# Tuning a minibinder's interface with SirA

Target, the Bacillaceae sporulation inhibitor of replication protein SirA: MRHYTVYLIEEEFANHFFGREVKLFQLFQEFMRTSPEQPEFIHLKKQITYITRQIPKDYIDDMISSSLNGRYNYAYSQNRHHIESESMQGGAILETGDRSVTVTSEGSFDMEVIFFEVLRKADSCFLAMDFEEKRHGWLKPIKERKFV

Starting design, an 81-residue minibinder: NKEKEKQLKKLLKRAFKLIKKQSNATDKDIKDAKKFLKSFERKFKKGEITKEDVIGFFKLLNKFLPPDEVDAIFNELFFIL

Co-folded model of the target and the binder:
Amino acid sequence: MRHYTVYLIEEEFANHFFGREVKLFQLFQEFMRTSPEQPEFIHLKKQITYITRQIPKDYIDDMISSSLNGRYNYAYSQNRHHIESESMQGGAILETGDRSVTVTSEGSFDMEVIFFEVLRKADSCFLAMDFEEKRHGWLKPIKERKFV
Amino acid sequence: NKEKEKQLKKLLKRAFKLIKKQSNATDKDIKDAKKFLKSFERKFKKGEITKEDVIGFFKLLNKFLPPDEVDAIFNELFFIL
């Protein structure tokens, strides 16, 4: 089972860290490893708040439902977007939070890509992070970002 | 907090000095930077710093300084804010 946290990065910081995204990954990873009782938590939370935008929940939820309705056995319940596919032998769940989107998936890697394709249409500044496998990437391709 | 005000003043003075050294900084750029940094310090003392103010500072640094210098200044700023 794969787990992604997707942040919406402020455009000025996205431009600054382009090609150096490992620095953002390390910051978010440190935050995820820091409990609220530790003194550094407040500073890390503040940094993340300055670097990220709040998720425009209604806009994102509407884009997902309108894009996926009638496909991949799509269903929305309890603030979660569900997809599954027998042909891909997999499923995925997306949930919008206040400052991040969470995606969990299993089976074919194409399952999470279905959600990522919708998110990248909504905004070019989504940065996905897999803290377990230590992977990260912009949902919008690098070439398209450079030409905009 | 007077210690954080002192730390910020020192950081802003360092940032201004670095901008003044840049060959691409015109006299107008230096004047605008000084005005911005004075306003930023004033807002900090009043507890009125907004996200837009922080982004504005970030833009100012990126206009003149290489990315590693911007990172160093901004890391220090976050410990002050």

The site on SirA was mostly helical. One part surrounded the target's F13 and H16, with acidic E10 and E12 and basic R20 and K23 nearby, while another ran from H43 to T52 and included aromatic Y50. The binder met this surface with helix 3, helix 4 and its C-terminal residue.

All structures and binding effects described here were inferred by computation, and none was observed in an experiment. Each round added mutations to the best design so far, called the template, and compared the variant with it.

## The C-terminus and helix 3

Round 1 made L81V, and per the model, binding moved neither up nor down relative to the template. At the binder's C-terminus, both leucine and valine rested against the target's Y50 and made a backbone hydrogen bond to its K46. The smaller side chain apparently sufficed, but the template kept leucine.

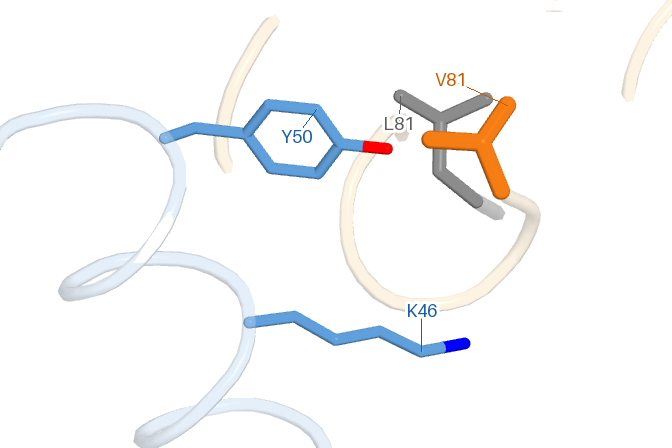
L81V beside the target's K46 and Y50, with the old side chain in gray, the new one in orange and target residues in blue. Only one of the repeated predictions is pictured each time, with dashes for its possible hydrogen bonds; some don't hold up in repeat predictions, and the text doesn't count them.

In round 2, the binder bearing N62R was predicted to engage the target more tightly than the template did. The helix 3 asparagine had touched and hydrogen-bonded to the target's H16. Arginine stayed against H16, reached N15 and E12 as well, and formed a salt bridge with E12. Its length and positive charge probably suited this acidic neighbor. N62R entered the template.

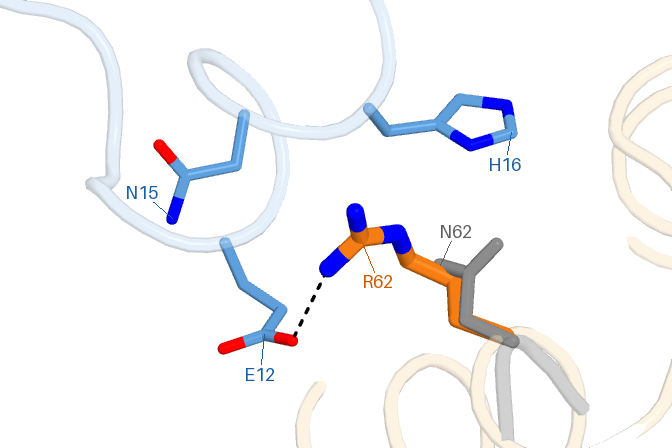
N62R with the target's E12, N15 and H16.

With K51E in round 3, computed binding went down. The helix 3 lysine had lain against the target's E10 and Y50, forming a salt bridge with E10 and hydrogen bonds to the backbone of T49 and T52. Of these contacts, glutamate kept only Y50. A carboxylate can neither pair with E10 nor donate to backbone carbonyls, which likely outweighed any relief from removing a positive charge near the target's R99. Lysine stayed.

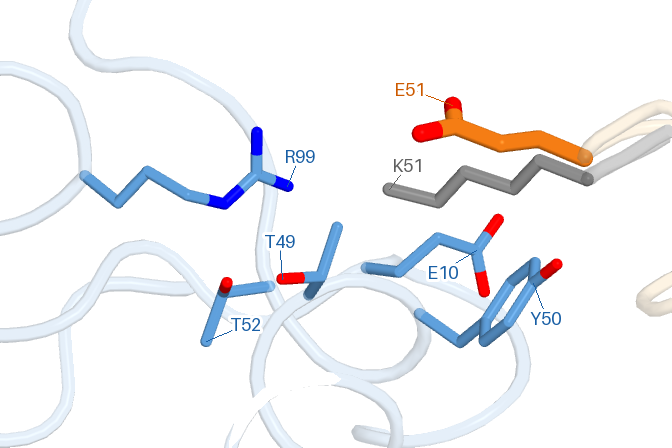
K51E among the target's E10, T49, Y50, T52 and R99.

## Along helix 4

The F79Y variant of round 4 was predicted to bind more avidly than the template. Both rings leaned on the target's H43. Tyrosine's hydroxyl may have suited a partly exposed position, but no new contact accounted for the gain. F79Y was carried forward.

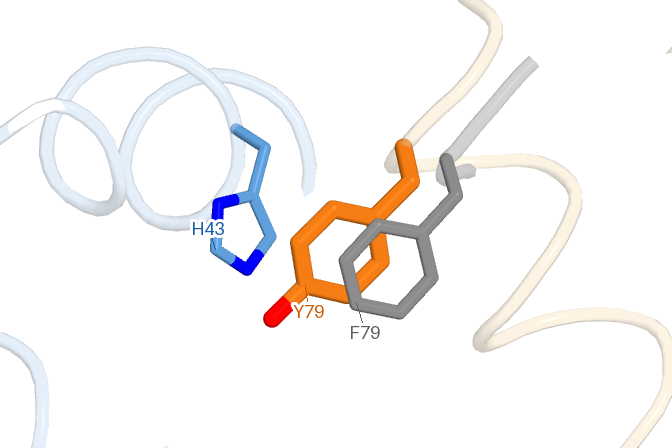
F79Y next to the target's H43.

Round 5 introduced P67A, which left the modelled complex about as stable as before. Proline and alanine alike only grazed the target's H16 and R20, so little seemed to depend on this side chain. The template retained proline.

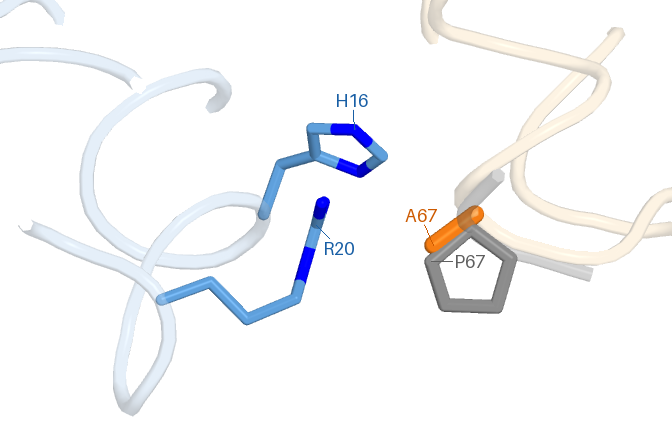
P67A near the target's H16 and R20.

For the D71W variant in round 6, predicted affinity declined. Aspartate had hydrogen-bonded to the target's H16 and formed salt bridges with R20 and K23. Tryptophan exchanged these for nonpolar contact with the target's F17, L27 and I51, while the binder's P67 settled against R20. The added packing apparently could not repay the loss of a well-matched charge, and D71W was dropped.

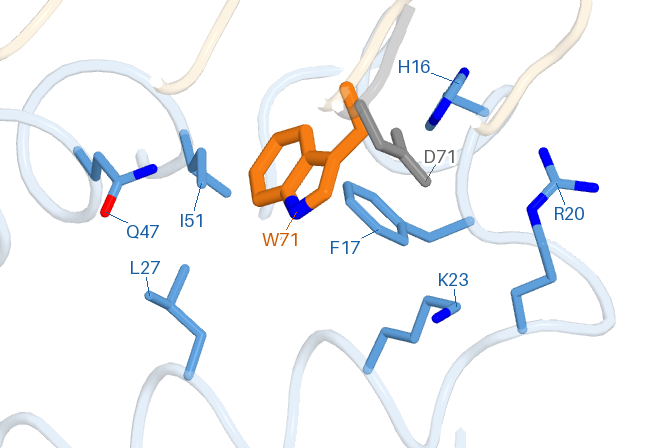
D71W with the target's H16, F17, R20, K23, L27 and I51.

After F78Y in round 7, modelled binding moved upward. Tyrosine lay against the target's Q47 and Y50, just as phenylalanine had. A more polar ring is plausible beside a glutamine and a tyrosine, though the unchanged contacts left the cause open. F78Y joined the template.

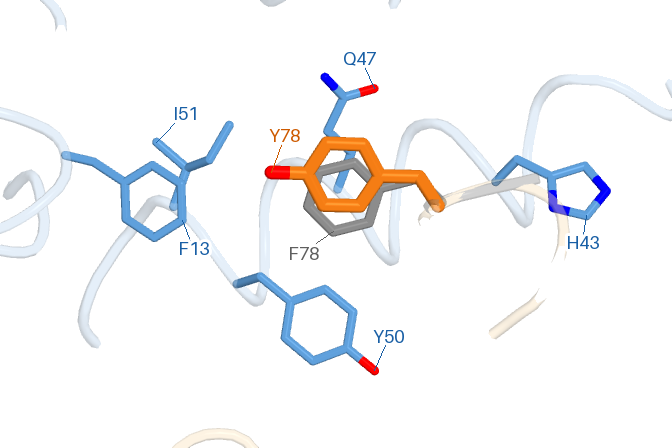
F78Y with the target's H43, Q47 and Y50.

## Helix 1 and the central interface

In round 8, the binder bearing F16Y was expected to engage SirA about as tightly as the template did. The binder's position 16, in helix 1, made no lasting contact with the target as either residue, so the hydroxyl presumably had nothing there to act on. The mutation was not kept.

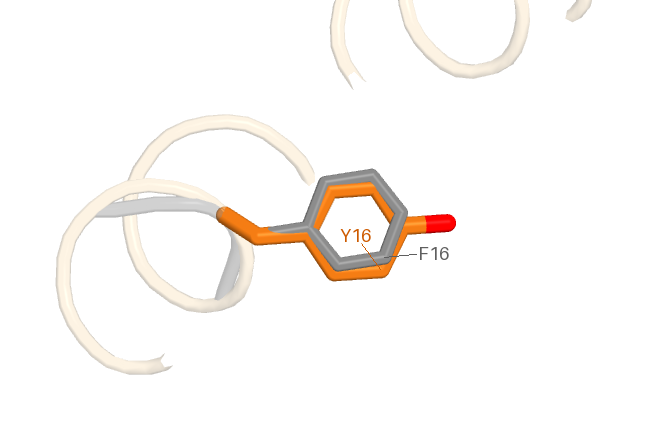
F16Y, with no target residue close enough to show.

Round 9 made D71A, and predicted binding went down sharply. The variant could not be placed on SirA with confidence, so its contacts were unknown. Like tryptophan, alanine lacked the carboxylate that had linked helix 4 to the target's H16, R20 and K23. It also offered little packing in exchange, which may explain why it fared worse still. Aspartate remained.

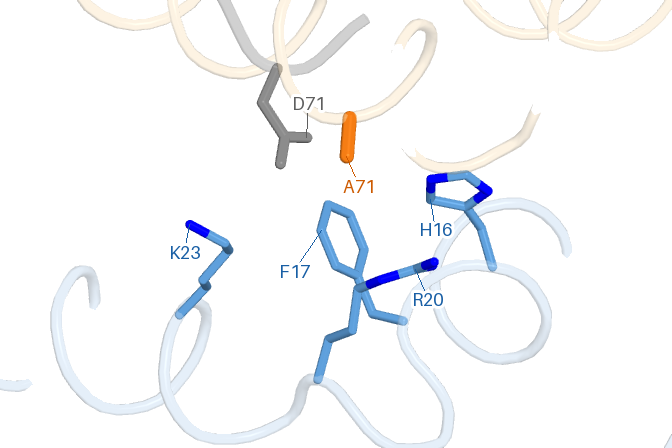
D71A with the target's H16, F17, R20 and K23.

The K13D variant of round 10 was likely, by the model, to bind about as well as the template. This reversed a charge on the binder's helix 1, but neither side chain held a contact with SirA. Charge seemed to matter little away from the interface, and the template was unchanged.

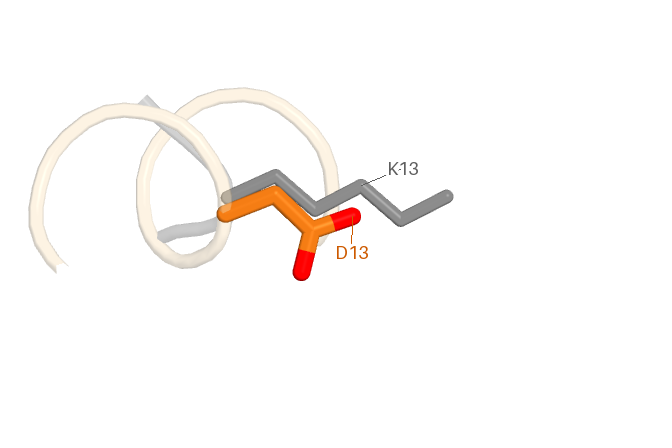
K13D, with no target residue near enough to draw.

In round 11, K51W strongly destabilized the computed complex. Tryptophan still lay against the target's E10 and Y50, but the salt bridge and backbone hydrogen bonds were gone, and the binder's R62 lost its packing against E12. Together with K51E, this suggested that the site needed lysine's charged, hydrogen-donating tip, for which bulk was no substitute. K51W was discarded.

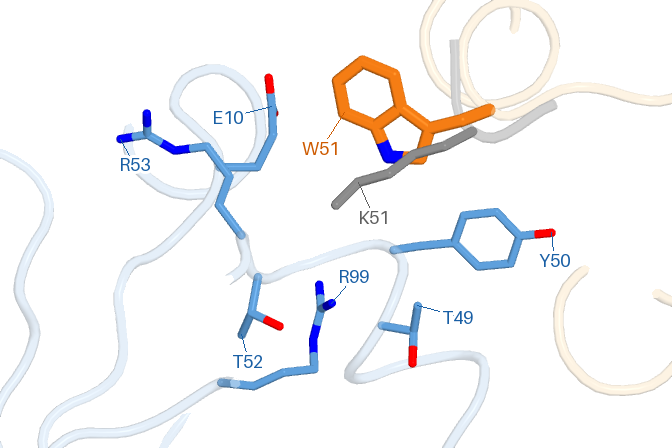
K51W among the target's E10, T49, Y50, T52, R53 and R99.

For the V70S variant in round 12, predicted affinity declined steeply. The helix 4 valine had rested on the target's H16, whereas the smaller, polar serine made no stable contact. The binder's R62 also lost its hold on the target's E12, salt bridge included, and on N15. Valine may therefore have both covered H16 and steadied the neighboring interface. It was retained.

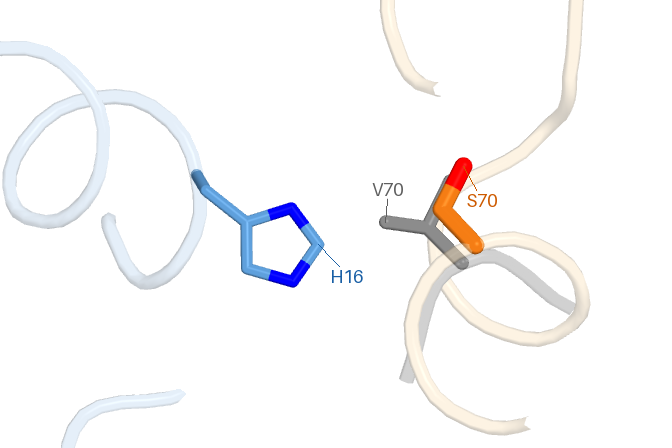
V70S beside the target's H16.

## Across helices 3 and 4

Round 13 combined K51N/V70S/L81F, and modelled binding moved far downward. No reliable bound arrangement emerged. The set removed the lysine paired with the target's E10 and the valine on its H16, and put a ring where leucine had met Y50. Since V70S alone had caused a large drop, little could be concluded about the other mutations. None was kept.

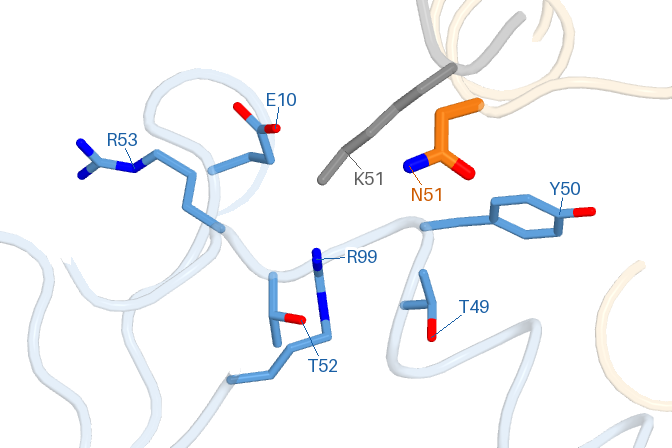
K51N with the target's E10, T49, Y50, T52, R53 and R99.

The binder bearing F58V/I73V/Y79K in round 14 was predicted to engage the target about as tightly as the template did. In helix 3, phenylalanine had spanned the target's E12, F13 and H16, while valine reached only F13. In helix 4, position 73 stayed clear of SirA, and K79 touched the target's H43 as tyrosine had. The binder's I55 gained contact with the target's E12, and its F74 with F13 and I51, perhaps compensating for the smaller residue at 58. The template stood.

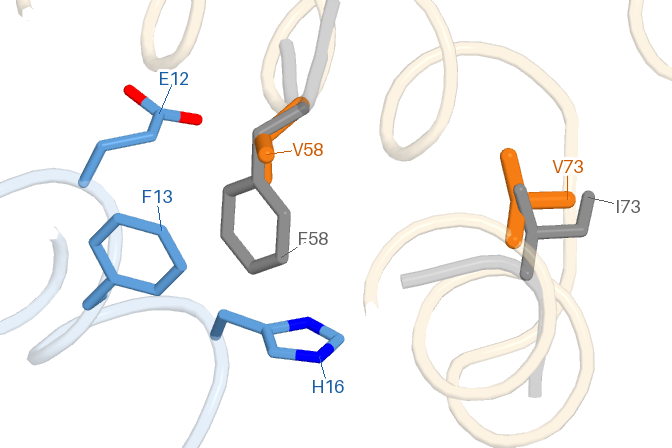
F58V and I73V, shown with the target's E12, F13 and H16.

With I55L/F58A/Y78H in round 15, computed binding fell a long way, and the model found no trustworthy placement. The set reshaped the side chain on the target's E10, removed the ring over its E12, F13 and H16, and shrank the ring against Q47 and Y50. Weakening both parts of the site at once may have been too much, but no single mutation could be blamed. All were dropped.

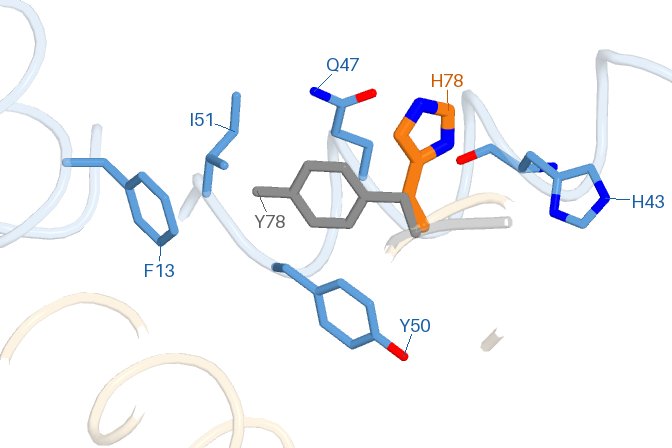
Y78H with the target's F13, H43, Q47, Y50 and I51.

The T50E/F58H/F64H variant of round 16 was predicted to bind more avidly than the template. Histidine at 58 preserved the packing on the target's E12, F13 and H16 and added a hydrogen bond to E12. The binder's positions 50, in a loop, and 64, in helix 3, made no persistent target contact before or after. Elsewhere, its Y78 gained a backbone hydrogen bond to the target's H43, while its R62 loosened against E12, N15 and H16. A polar ring beside E12 was an appealing explanation, but F58H was never tested alone. The whole set entered the template.

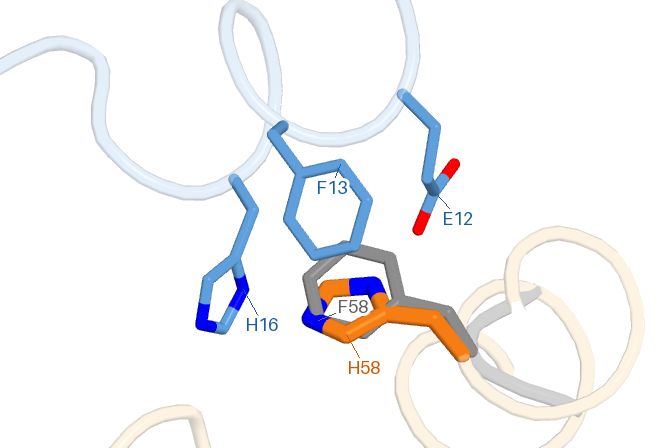
F58H with the target's E12, F13 and H16.

In round 17, H58N/K59I/P67G greatly destabilized the predicted complex and left its geometry uncertain. The set removed the ring at 58, replaced a lysine lying against the target's acidic E12 with a nonpolar residue, and put flexible glycine into helix 4. Any of these could have contributed, and none was adopted.

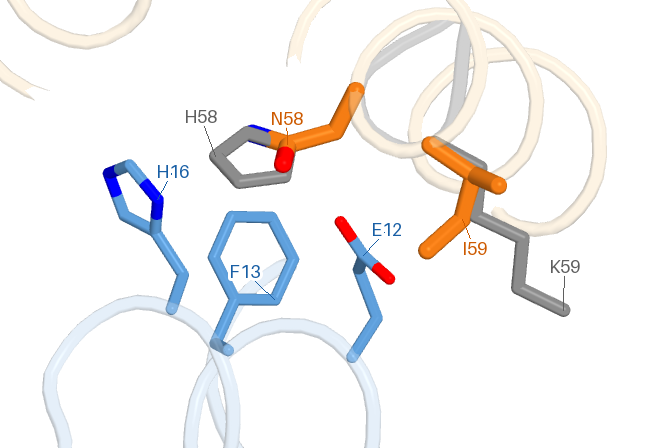
H58N and K59I, with the variant laid onto the earlier design's pose, near the target's E12, F13 and H16.

For the I55L variant in round 18, predicted affinity held steady. Isoleucine in helix 3 had touched the target's E10 and E12. Leucine touched E10 and F13 instead, and the binder's K59 gained a backbone hydrogen bond to E12. This apparently even trade suggested that I55L had not driven the drop in round 15, although the template had since changed. Isoleucine stayed.

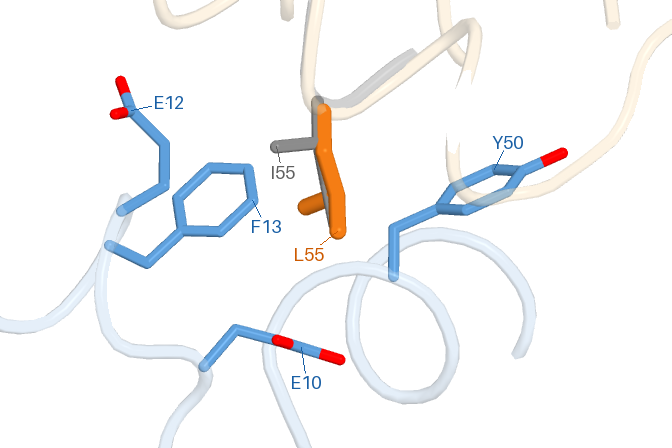
I55L with the target's E10, E12, F13 and Y50.

After V70I in round 19, modelled binding moved neither up nor down. Isoleucine covered the target's H16 as valine had, and the binder's R62 regained its packing on E12. Set against V70S, this implied that a branched nonpolar side chain mattered here, while an extra carbon added little. The template kept valine.

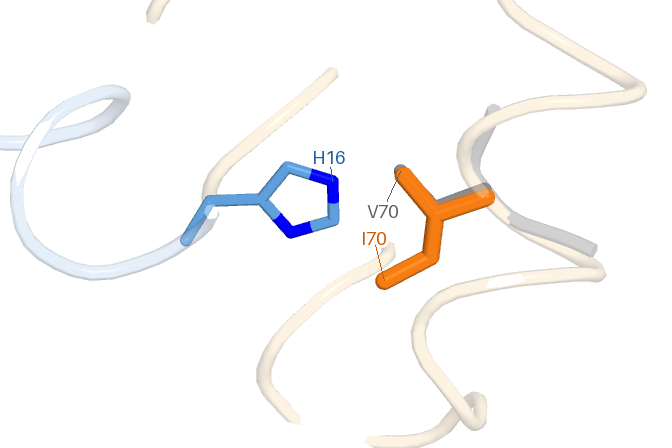
V70I beside the target's H16.

## The assembled interface

The best design overall was the round 16 variant, carrying T50E/F58H/N62R/F64H/F78Y/F79Y. It was predicted to bind far better than the starting design, with a confidently modelled interface.

Final design: NKEKEKQLKKLLKRAFKLIKKQSNATDKDIKDAKKFLKSFERKFKKGEIEKEDVIGFHKLLRKHLPPDEVDAIFNELYYIL

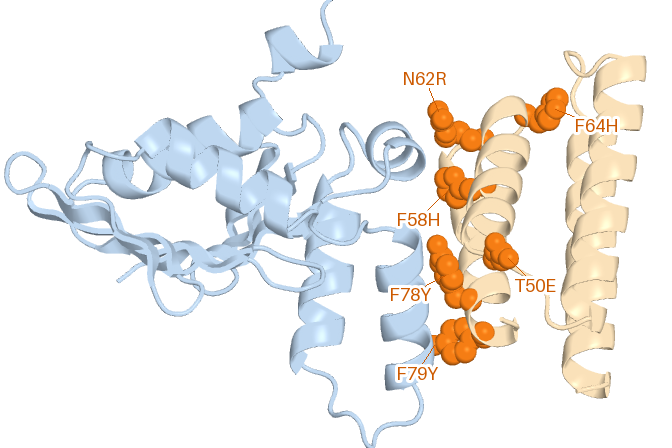
The whole final complex, with the target in pale blue, the binder in pale orange and the side chains that differ from the start as orange spheres.

## What SirA wanted from a binder

The predictions favored charges matched to their surroundings. The binder's K51 paired with the target's E10 and the backbone of T49 and T52, its D71 with H16, R20 and K23, and its R62 with E12. Arginine outperformed asparagine at 62, and every replacement tried at 51 or 71 lowered predicted binding.

For packing, the model favored valine or isoleucine at binder position 70, over the target's H16. It preferred tyrosine to phenylalanine at 78, against the target's Q47 and Y50, and at 79, against H43. Histidine at 58 fitted the target's E12, F13 and H16, though it was judged only alongside other mutations, and valine was tolerated there in another combination. Binder positions 55 and 81 accepted similar aliphatic residues, and the mutations at 13, 16 and 67, each tried alone, made little difference.

The predictions argued against reversing the charge at 51, trading the charge at 51 or 71 for aromatic bulk, trimming 71 to alanine, or placing a small polar residue at 70.